Fitting a minibinder to a methionine-rich surface of a CopC domain protein

The surface this binder covers is mostly loop. On the target, a CopC domain-containing protein from Alphaproteobacteria, it runs from a strand through a long, methionine-rich loop and takes in part of a second loop. The binder has 78 residues and faces this surface with two helices and the loop between them.

Target sequence: MKFNLKSLALATVAIATMSTAALAHPKLVTATPAANATVSRTTTVKLTFSERVMPKLSNATLIMTGMPSMKNHPDMKMTGVTSAVAADGKSIVLTSAKALPAGSYRADWVIVGADTHRITGKHSFNVR

Starting binder: SEEVEEFRRSMEAFMRIFFDYFGEKNPEAVRRIKRFLERKMRELERRGLITPEELEELMQEMEEEFKRLQEELERRNQ

This is the structural model for those sequences.
């Protein structure tokens, strides 16, 4: 009987340990446009994460951070840009009503994964 | 001078982009952008590229253009 009680306690600890390891942090895996790439005539930014994200708690905003002819302007949050988690459950898609003007941009994103952990990050690209 | 004319064109383009993409009912954002443009214009004066009178003219042009664009935006949202 003593060996069975100790074996049960070890099994319980192993199960609890395995359960917590299943809740990995989501992270940004790919993006379109690619990091620091220069693209033309785009209305869409897609951010793909390593695991599913909660649609109601995950979003992104688009910031214009510079123009070719107006250095060091204040960061300007774009309006007319919507964000939604795509059907794959792993991507945030930013869609602009108008083609993005030439300039430098940053997507500031927030995701919440299944473990309810909130992760934020930034993704930069350029439009010509 | 050519640098001052380029600044005028850049300022006009910047203000239009601002109102097309950012200017929706955010008075604090408008104030930040005005201060930024004013600093750029004062730098031109400090470098001797414009006179104090020309600085005042540029600032008046900026204010008139902001007013015009703000009124245009308000008409589109009615």
């Amino acid at each position: 009987m003593k060996f069975n009680l100790k074996s049960l306690a070890l099994a319980t600890v192993a199960i609890a340990t395995m359960s917590t390891a299943a809740l990995a942090h989501p992270k940004l895996v790919t993006a379109t446009p690619a990091a620091n790439a220069t693209v033309s005539r785009t209305t869409t930014v897609k951010l793909t994460f390593s695991e599913r994200v909660m649609p109601k708690l995950s979003n992104a905003t688009l910031i214009m951070t510079g123009m070719p002819s107006m250095k060091n302007h204040p960061d300007m949050k774009m309006t007319g840009v919507t964000s939604a988690v795509a059907a794959d459950g792993k991507s945030i898609v930013l869609t602009s009503a108008k083609a993005l003007p030439a300039g430098s941009y940053r997507a500031d994103w927030v995701i919440v994964g299944a473990d309810t952990h909130r992760i934020t990050g930034k993704h930069s690209f350029n439009v010509r | 001078s050519e640098e001052v004319e380029e600044f005028r064109r850049s300022m006009e383009a910047f203000m239009r982009i601002f109102f097309d993409y950012f200017g929706e009912k955010n008075p604090e954002a408008v104030r930040r952008i005005k201060r930024f443009l004013e600093r750029k214009m004062r730098e031109l004066e400090r470098r001797g590229l414009i006179t104090p009178e020309e600085l005042e003219e540029l600032m008046q042009e900026m204010e008139e253009e902001f007013k015009r664009l703000q009124e245009e935006l308000e008409r589109r949202n009615q």

All structures and outcomes here are computed rather than measured, so each verdict on binding is a prediction from a modelled interface. Each variant is built on the best design so far, the incumbent, and compared with it. Substitutions are always in the binder, and every residue named from position 64 upward belongs to the target.

Met41, in the binder's second helix, makes no lasting contact with the target. Would the binder bind better or worse after M41R?

Prediction: Much worse, apparently. The variant cannot be placed reliably on the target. With no contact to lose, the cause is unclear, though a charge here may disturb the binder's own fold.

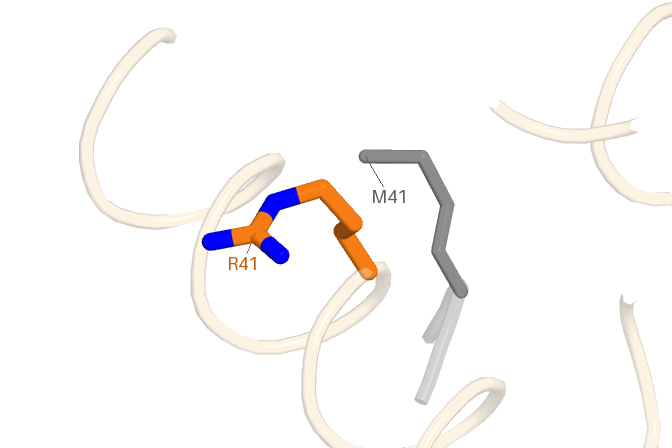
M41R, with the old side chain gray and the new one orange; target residues, blue in close-ups, are too distant to appear. In every panel, a dashed line is a polar contact in that particular model; only those that persist from model to model count as bonds in the text.

Binder Ile17, in the first helix, rests against target Met67 and Pro101, while loop residue Glu24 grazes Thr79. What is I17Y+E24P likely to do to binding?

Prediction: Likely diminish it. No dependable arrangement of the complex emerges. Tyrosine may be too bulky, or proline may strain the loop.

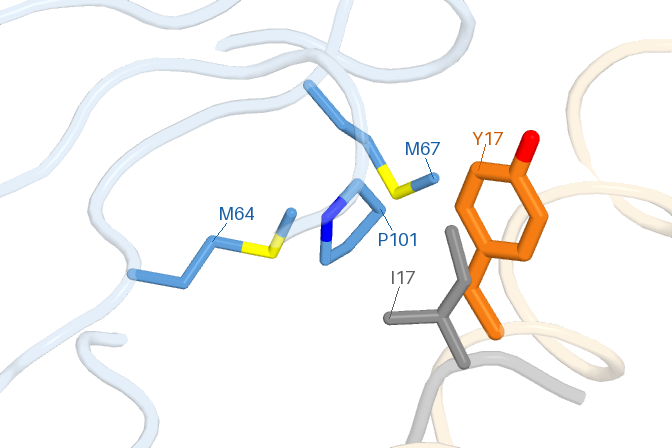
I17Y beside target Met64, Met67 and Pro101.

Leu37, in the second helix, lies against target Met70. Does L37Y leave binding better or worse than the incumbent's?

Prediction: Far worse. The binder's placement becomes uncertain, perhaps because a space suited to leucine cannot hold a long, rigid ring.

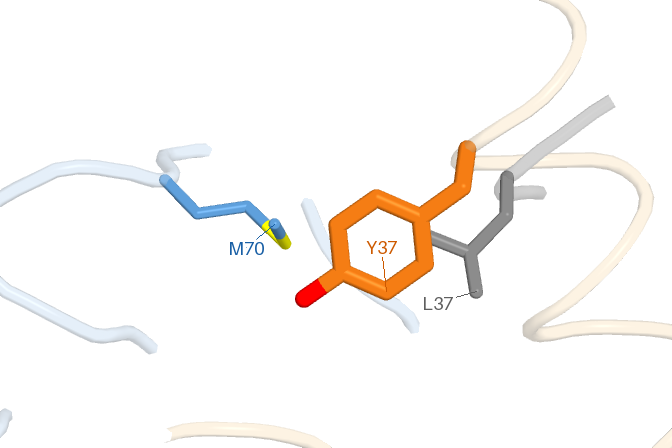
L37Y beside target Met70.

Its neighbour Phe36 covers target Met70, Asn72, His73 and Pro74. Is complex formation favoured or disfavoured by F36Q?

Prediction: Disfavoured. No convincing complex results. Flexible, polar glutamine probably cannot replace the flat face that phenylalanine offers this loop.

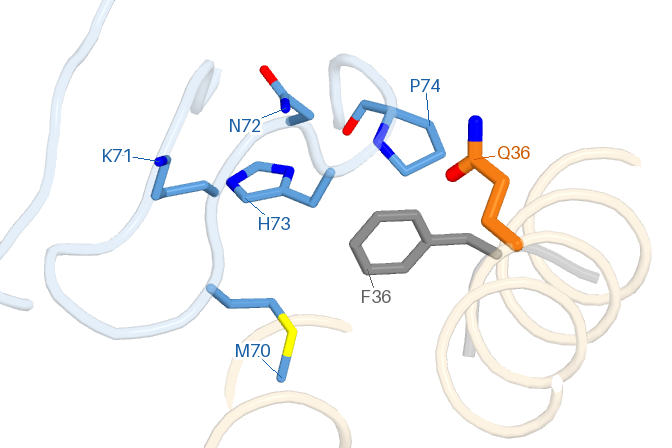
F36Q laid onto the earlier design's pose, with target Met70 through Pro74.

Phe22, in the binder's loop, touches target Met64, Met76, Lys77 and Met78. Does F22A improve or worsen binding?

Prediction: Improves it greatly, and this variant becomes the incumbent. Ala22 only brushes Met76, Lys77 and Thr79, so contacts alone do not explain the gain. The ring may have kept the surrounding interface from settling: a side chain can touch many residues and still fit poorly.

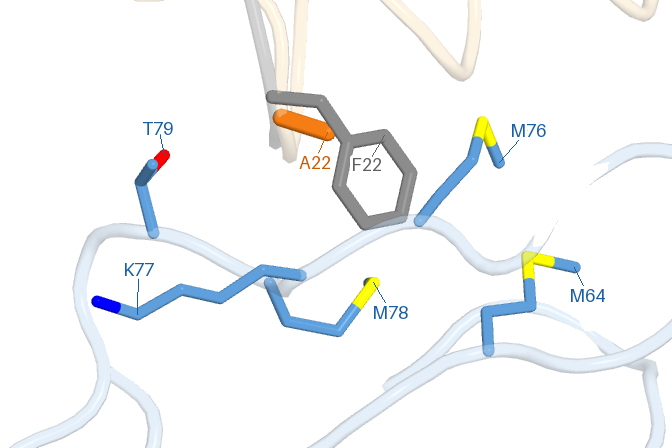
F22A with target Met64 and Met76 through Thr79.

Binder Ile17 meets target Met67 and Pro101, and Ile33, in the second helix, meets Pro74 and Met76. Would binding be better or worse after I17V+I33H?

Prediction: Better, and both are carried forward. Val17 sits against Met64 and Met67, while His33 lies on Pro74 and hydrogen-bonds to its backbone. Binder Ala22 and Leu37 pick up packing with Met76 and Met70 respectively, though Ser10 loses a hydrogen bond to the Ser69 backbone. Either reduced bulk or the new polar contact could be responsible.

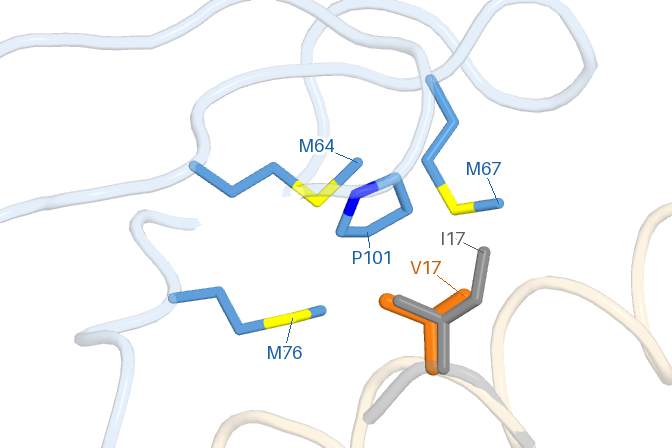
I17V among target Met64, Met67, Met76 and Pro101.

In the second helix, Arg32 leans on target Pro74, and Phe36 spans Met70, Asn72, His73 and Pro74. What is R32K+F36A likely to do to binding?

Prediction: Likely diminish it sharply. Lys32 preserves its contact, but Ala36 reaches only Pro74. Uncovering the rest of that patch is the more plausible cause.

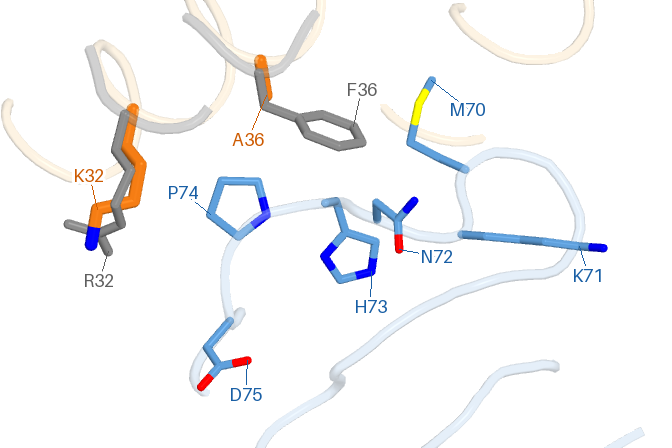
R32K+F36A with target Met70 through Asp75.

In the first helix, Ser10 touches target Ser69, and Val17 touches Met64 and Met67. Does S10Y+V17L leave binding better or worse?

Prediction: Far worse. Tyr10 still meets Ser69, and Leu17 adds Met76 and Pro101. These contacts show no obvious fault, although extra bulk at either position might hold the helix away from its best fit.

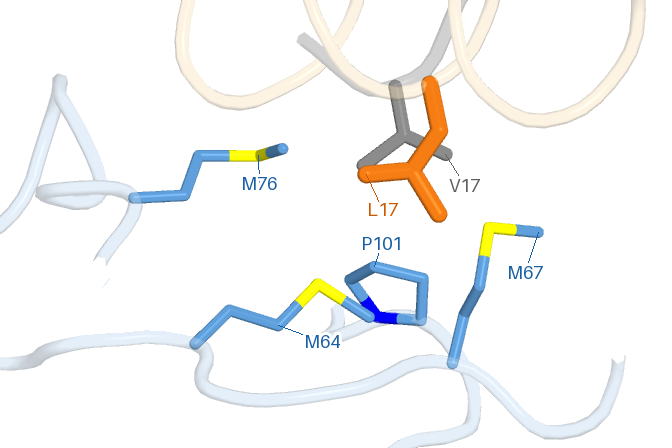
V17L among target Met64, Met67, Met76 and Pro101.

Ala13, in the first helix, grazes target Met67, and loop residue Gly23 grazes Thr79. Is complex formation favoured or disfavoured by A13F+G23Q?

Prediction: Neither; it looks about the same, and the incumbent stays. Phe13 settles against Met67, and Gln23 remains marginal. Binder Val17 loses Met64 and Ala22 loses Met76, so gains and losses may cancel.

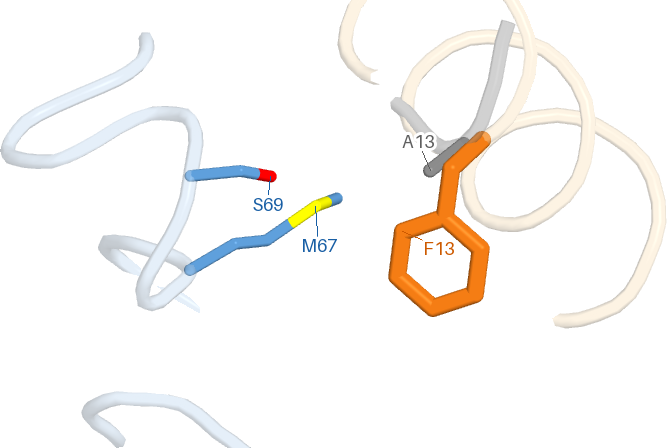
A13F beside target Met67 and Ser69.

In the first helix, Phe7 just reaches target Met70, and Phe18 rests on Met76. Does F7L+F18H improve or worsen binding?

Prediction: Worsens it greatly. Leu7 has no stable contact, His18 only skims Met76, and binder His33 loses its hydrogen bond to Pro74. Methionine packs well against aromatic faces, and the smaller, more polar histidine may be a poor substitute.

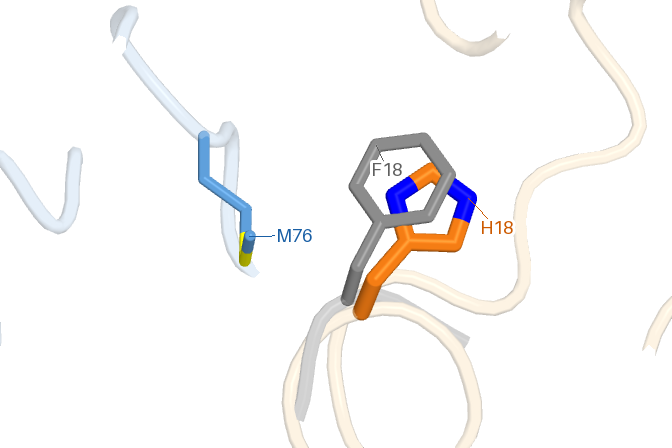
F18H beside target Met76.

Binder Phe18 covers target Met76, while Phe36 covers Met70 and Asn72 through Pro74. Would binding be better or worse after F18V+F36Q?

Prediction: Much worse, apparently. The binder finds no well-defined position. Glutamine at 36 is already unfavourable alone, and removing another ring may compound the loss.

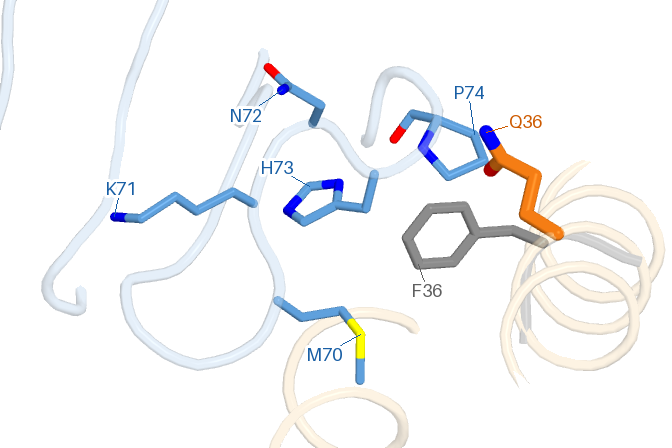
F36Q superimposed on the earlier design's pose, with target Met70 through Pro74.

Tyr21, ending the first helix, nestles against target Met78, Lys98 and Pro101, and its backbone hydrogen-bonds to Thr79. What is Y21F likely to do to binding?

Prediction: Likely almost nothing, so the incumbent keeps tyrosine. Phe21 retains those contacts, suggesting that the hydroxyl is dispensable. Binder Asp20 loses its backbone hydrogen bond to Lys98, and Leu37 its contact with Met70, at little apparent cost.

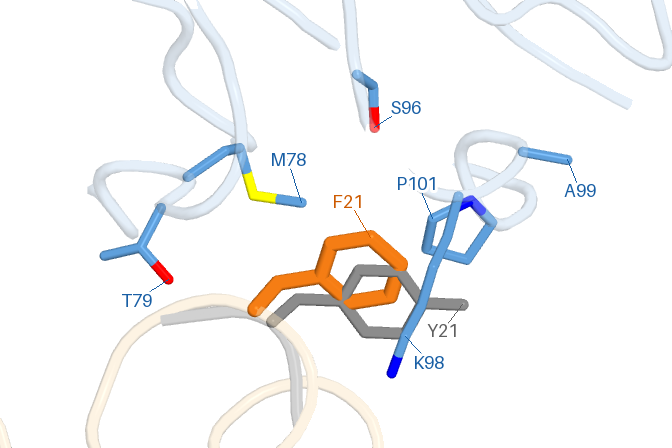
Y21F with target Met78, Thr79, Lys98, Ala99 and Pro101.

Binder Phe7 brushes target Met70, while His33 lies on Pro74 and bonds to its backbone. Does F7Y+H33E leave binding better or worse?

Prediction: Far worse. Tyr7 gains packing with Met70, and Glu33 still touches Pro74, but the hydrogen bond is gone. A charged glutamate cannot donate to a backbone carbonyl, which may explain the decline, though Tyr7 could contribute.

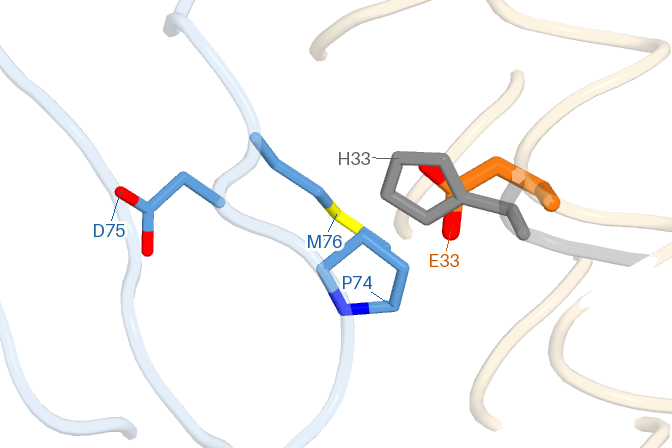
H33E beside target Pro74, Asp75 and Met76.

Binder Ser10 contacts target Ser69, and Ala22 contacts Met76. Is complex formation favoured or disfavoured by S10V+A22L?

Prediction: Strongly disfavoured. Val10 adds Met70, but Leu22 leaves Met76 and merely grazes Lys77 and Thr79. Binder Asp20 loses its bond to Lys98, and Arg32 its packing with Pro74. Crowding at 22 would agree with the F22A result, although valine may share the blame.

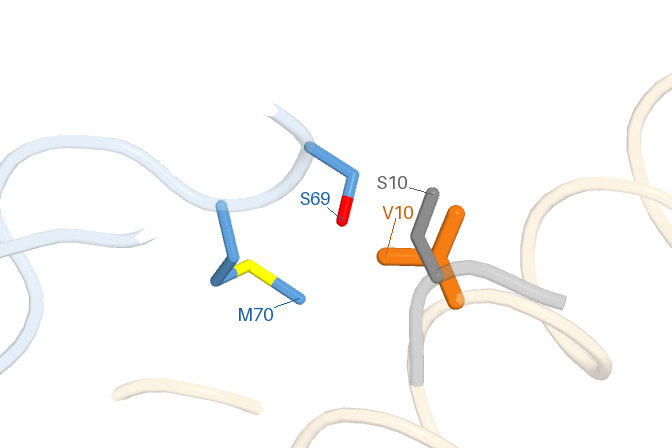
S10V beside target Ser69 and Met70.

Asn26, in the binder's loop, has no persistent target contact, while Phe36 lies across Met70, Asn72, His73 and Pro74. Does N26S+F36Y improve or worsen binding?

Prediction: Improves it, and both join the incumbent. Tyr36 keeps the ring's packing and hydrogen-bonds to the backbone of Met70 and Lys71. Binder Phe7 now packs with Met70, and Gly23 bonds backbone to backbone with Lys77. In exchange, Phe14 loses Met76, Tyr21 loses part of its bonding to Thr79, and His33 its bond to Pro74. Since Ser26 stays clear of the target, the new hydroxyl is the likelier cause, but it is not tested alone.

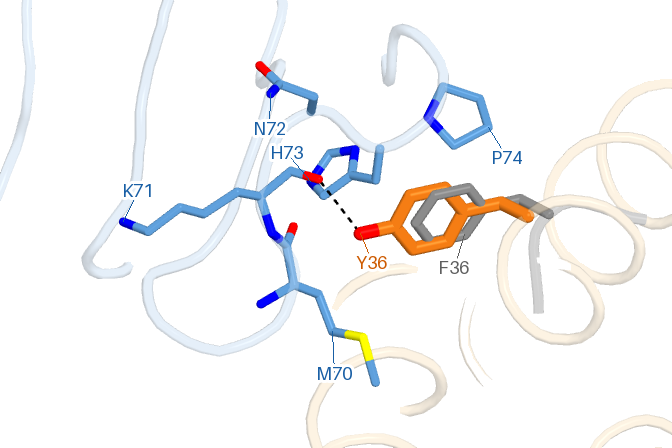
F36Y with target Met70 through Pro74.

Glu24, in the binder's loop, now lightly touches target Lys77. Would binding be better or worse after E24Y?

Prediction: Worse, apparently. Tyr24 finds no steady partner. The contacts just surrendered by Phe14, Tyr21 and His33 return, while Gly23 loses its bond to Lys77 and Tyr36 its bond to Met70. The binder seems to slip back toward its previous seating.

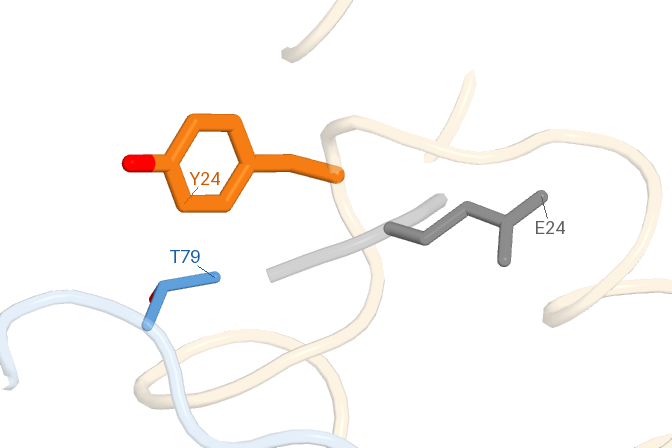
E24Y near target Thr79, with the old binder laid onto the new pose.

Binder Gly23 pairs its backbone with that of target Lys77, and His33 rests on Pro74. What is G23P+H33S likely to do to binding?

Prediction: Likely diminish it severely. Pro23 touches Lys77 and Thr79 without the hydrogen bond, and Ser33 falls out of contact. Binder Tyr36 loses Asn72, though Phe14 regains Met76. Proline restricts the backbone and lacks an amide hydrogen, while serine is short; either could be costly.

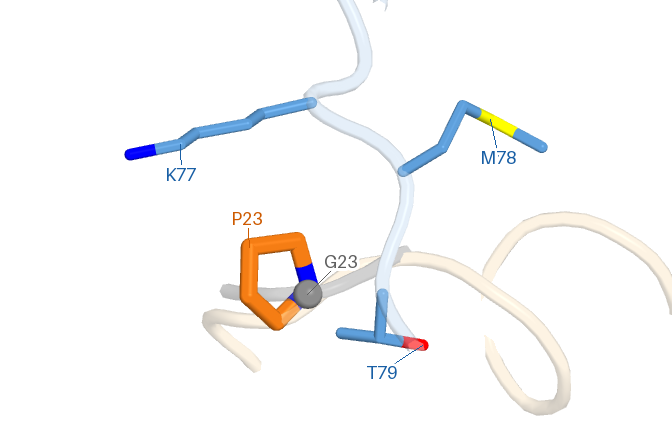
G23P beside target Lys77, Met78 and Thr79.

Binder Tyr21 engages target Met78, Thr79, Lys98 and Pro101, while Tyr36 engages Met70 through Pro74. Does Y21L+Y36E leave binding better or worse?

Prediction: Far worse. The model yields no trustworthy complex, probably because both patches lose their aromatic cover at once.

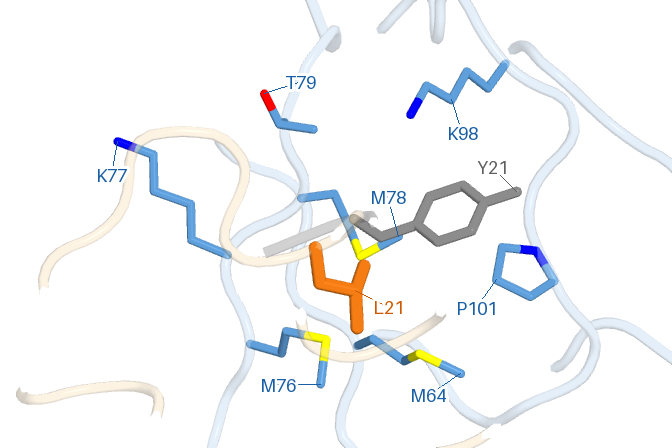
Y21L laid onto the earlier design's pose, with target Met64, Met76 through Thr79, Lys98 and Pro101.

Binder Phe18 sits on target Met76, and Arg32 now only skims Pro74. Is complex formation favoured or disfavoured by F18M+R32T?

Prediction: Strongly disfavoured. Met18 keeps Met76 and Thr32 packs against Pro74, while binder Phe14 gains Met76 and Tyr36 loses Asn72. These shifts hardly explain so large a drop. The rigid ring may matter, or threonine may weaken the helix.

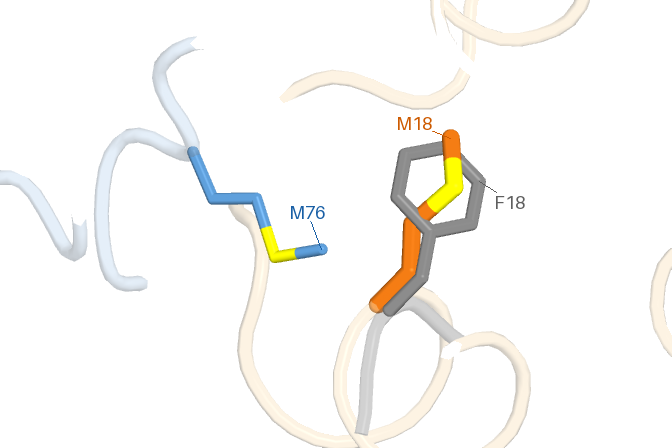
F18M beside target Met76.

The best design overall carries I17V+F22A+N26S+I33H+F36Y. Its interface is modelled with confidence, and it is predicted to bind far better than the start.

Final binder: SEEVEEFRRSMEAFMRVFFDYAGEKSPEAVRRHKRYLERKMRELERRGLITPEELEELMQEMEEEFKRLQEELERRNQ

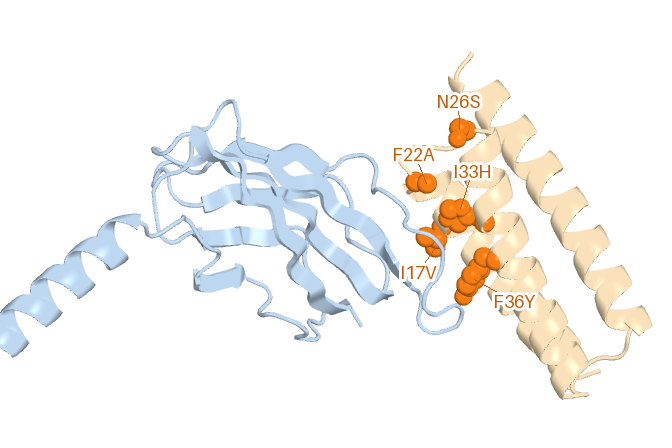
The final complex, with the target pale blue, the binder pale orange and side chains that differ from the start as orange spheres.

Against this target, the predictions favour aromatic rings over the methionines and prolines, supported by hydrogen bonds to the loop's backbone. Binder position 36 does best with tyrosine, which covers target Met70 through Pro74 and bonds to the backbone there. Position 21 accepts tyrosine or phenylalanine against Met78, Lys98 and Pro101. Binder Phe18 on Met76 and Phe7 and Leu37 on Met70 look worth keeping, as does the untested Phe14 on Met67, Met70 and His73.

Around these rings, the predictions favour compact side chains, most clearly alanine at 22. Valine at 17, glycine at 23 for backbone pairing with Lys77, and histidine at 33 beside Pro74 are supported only by paired substitutions. The predictions argue against bulk at 22 and probably 17, tyrosine at 24 or 37, arginine at 41, and giving up the large ring at 36 or, less certainly, at 18.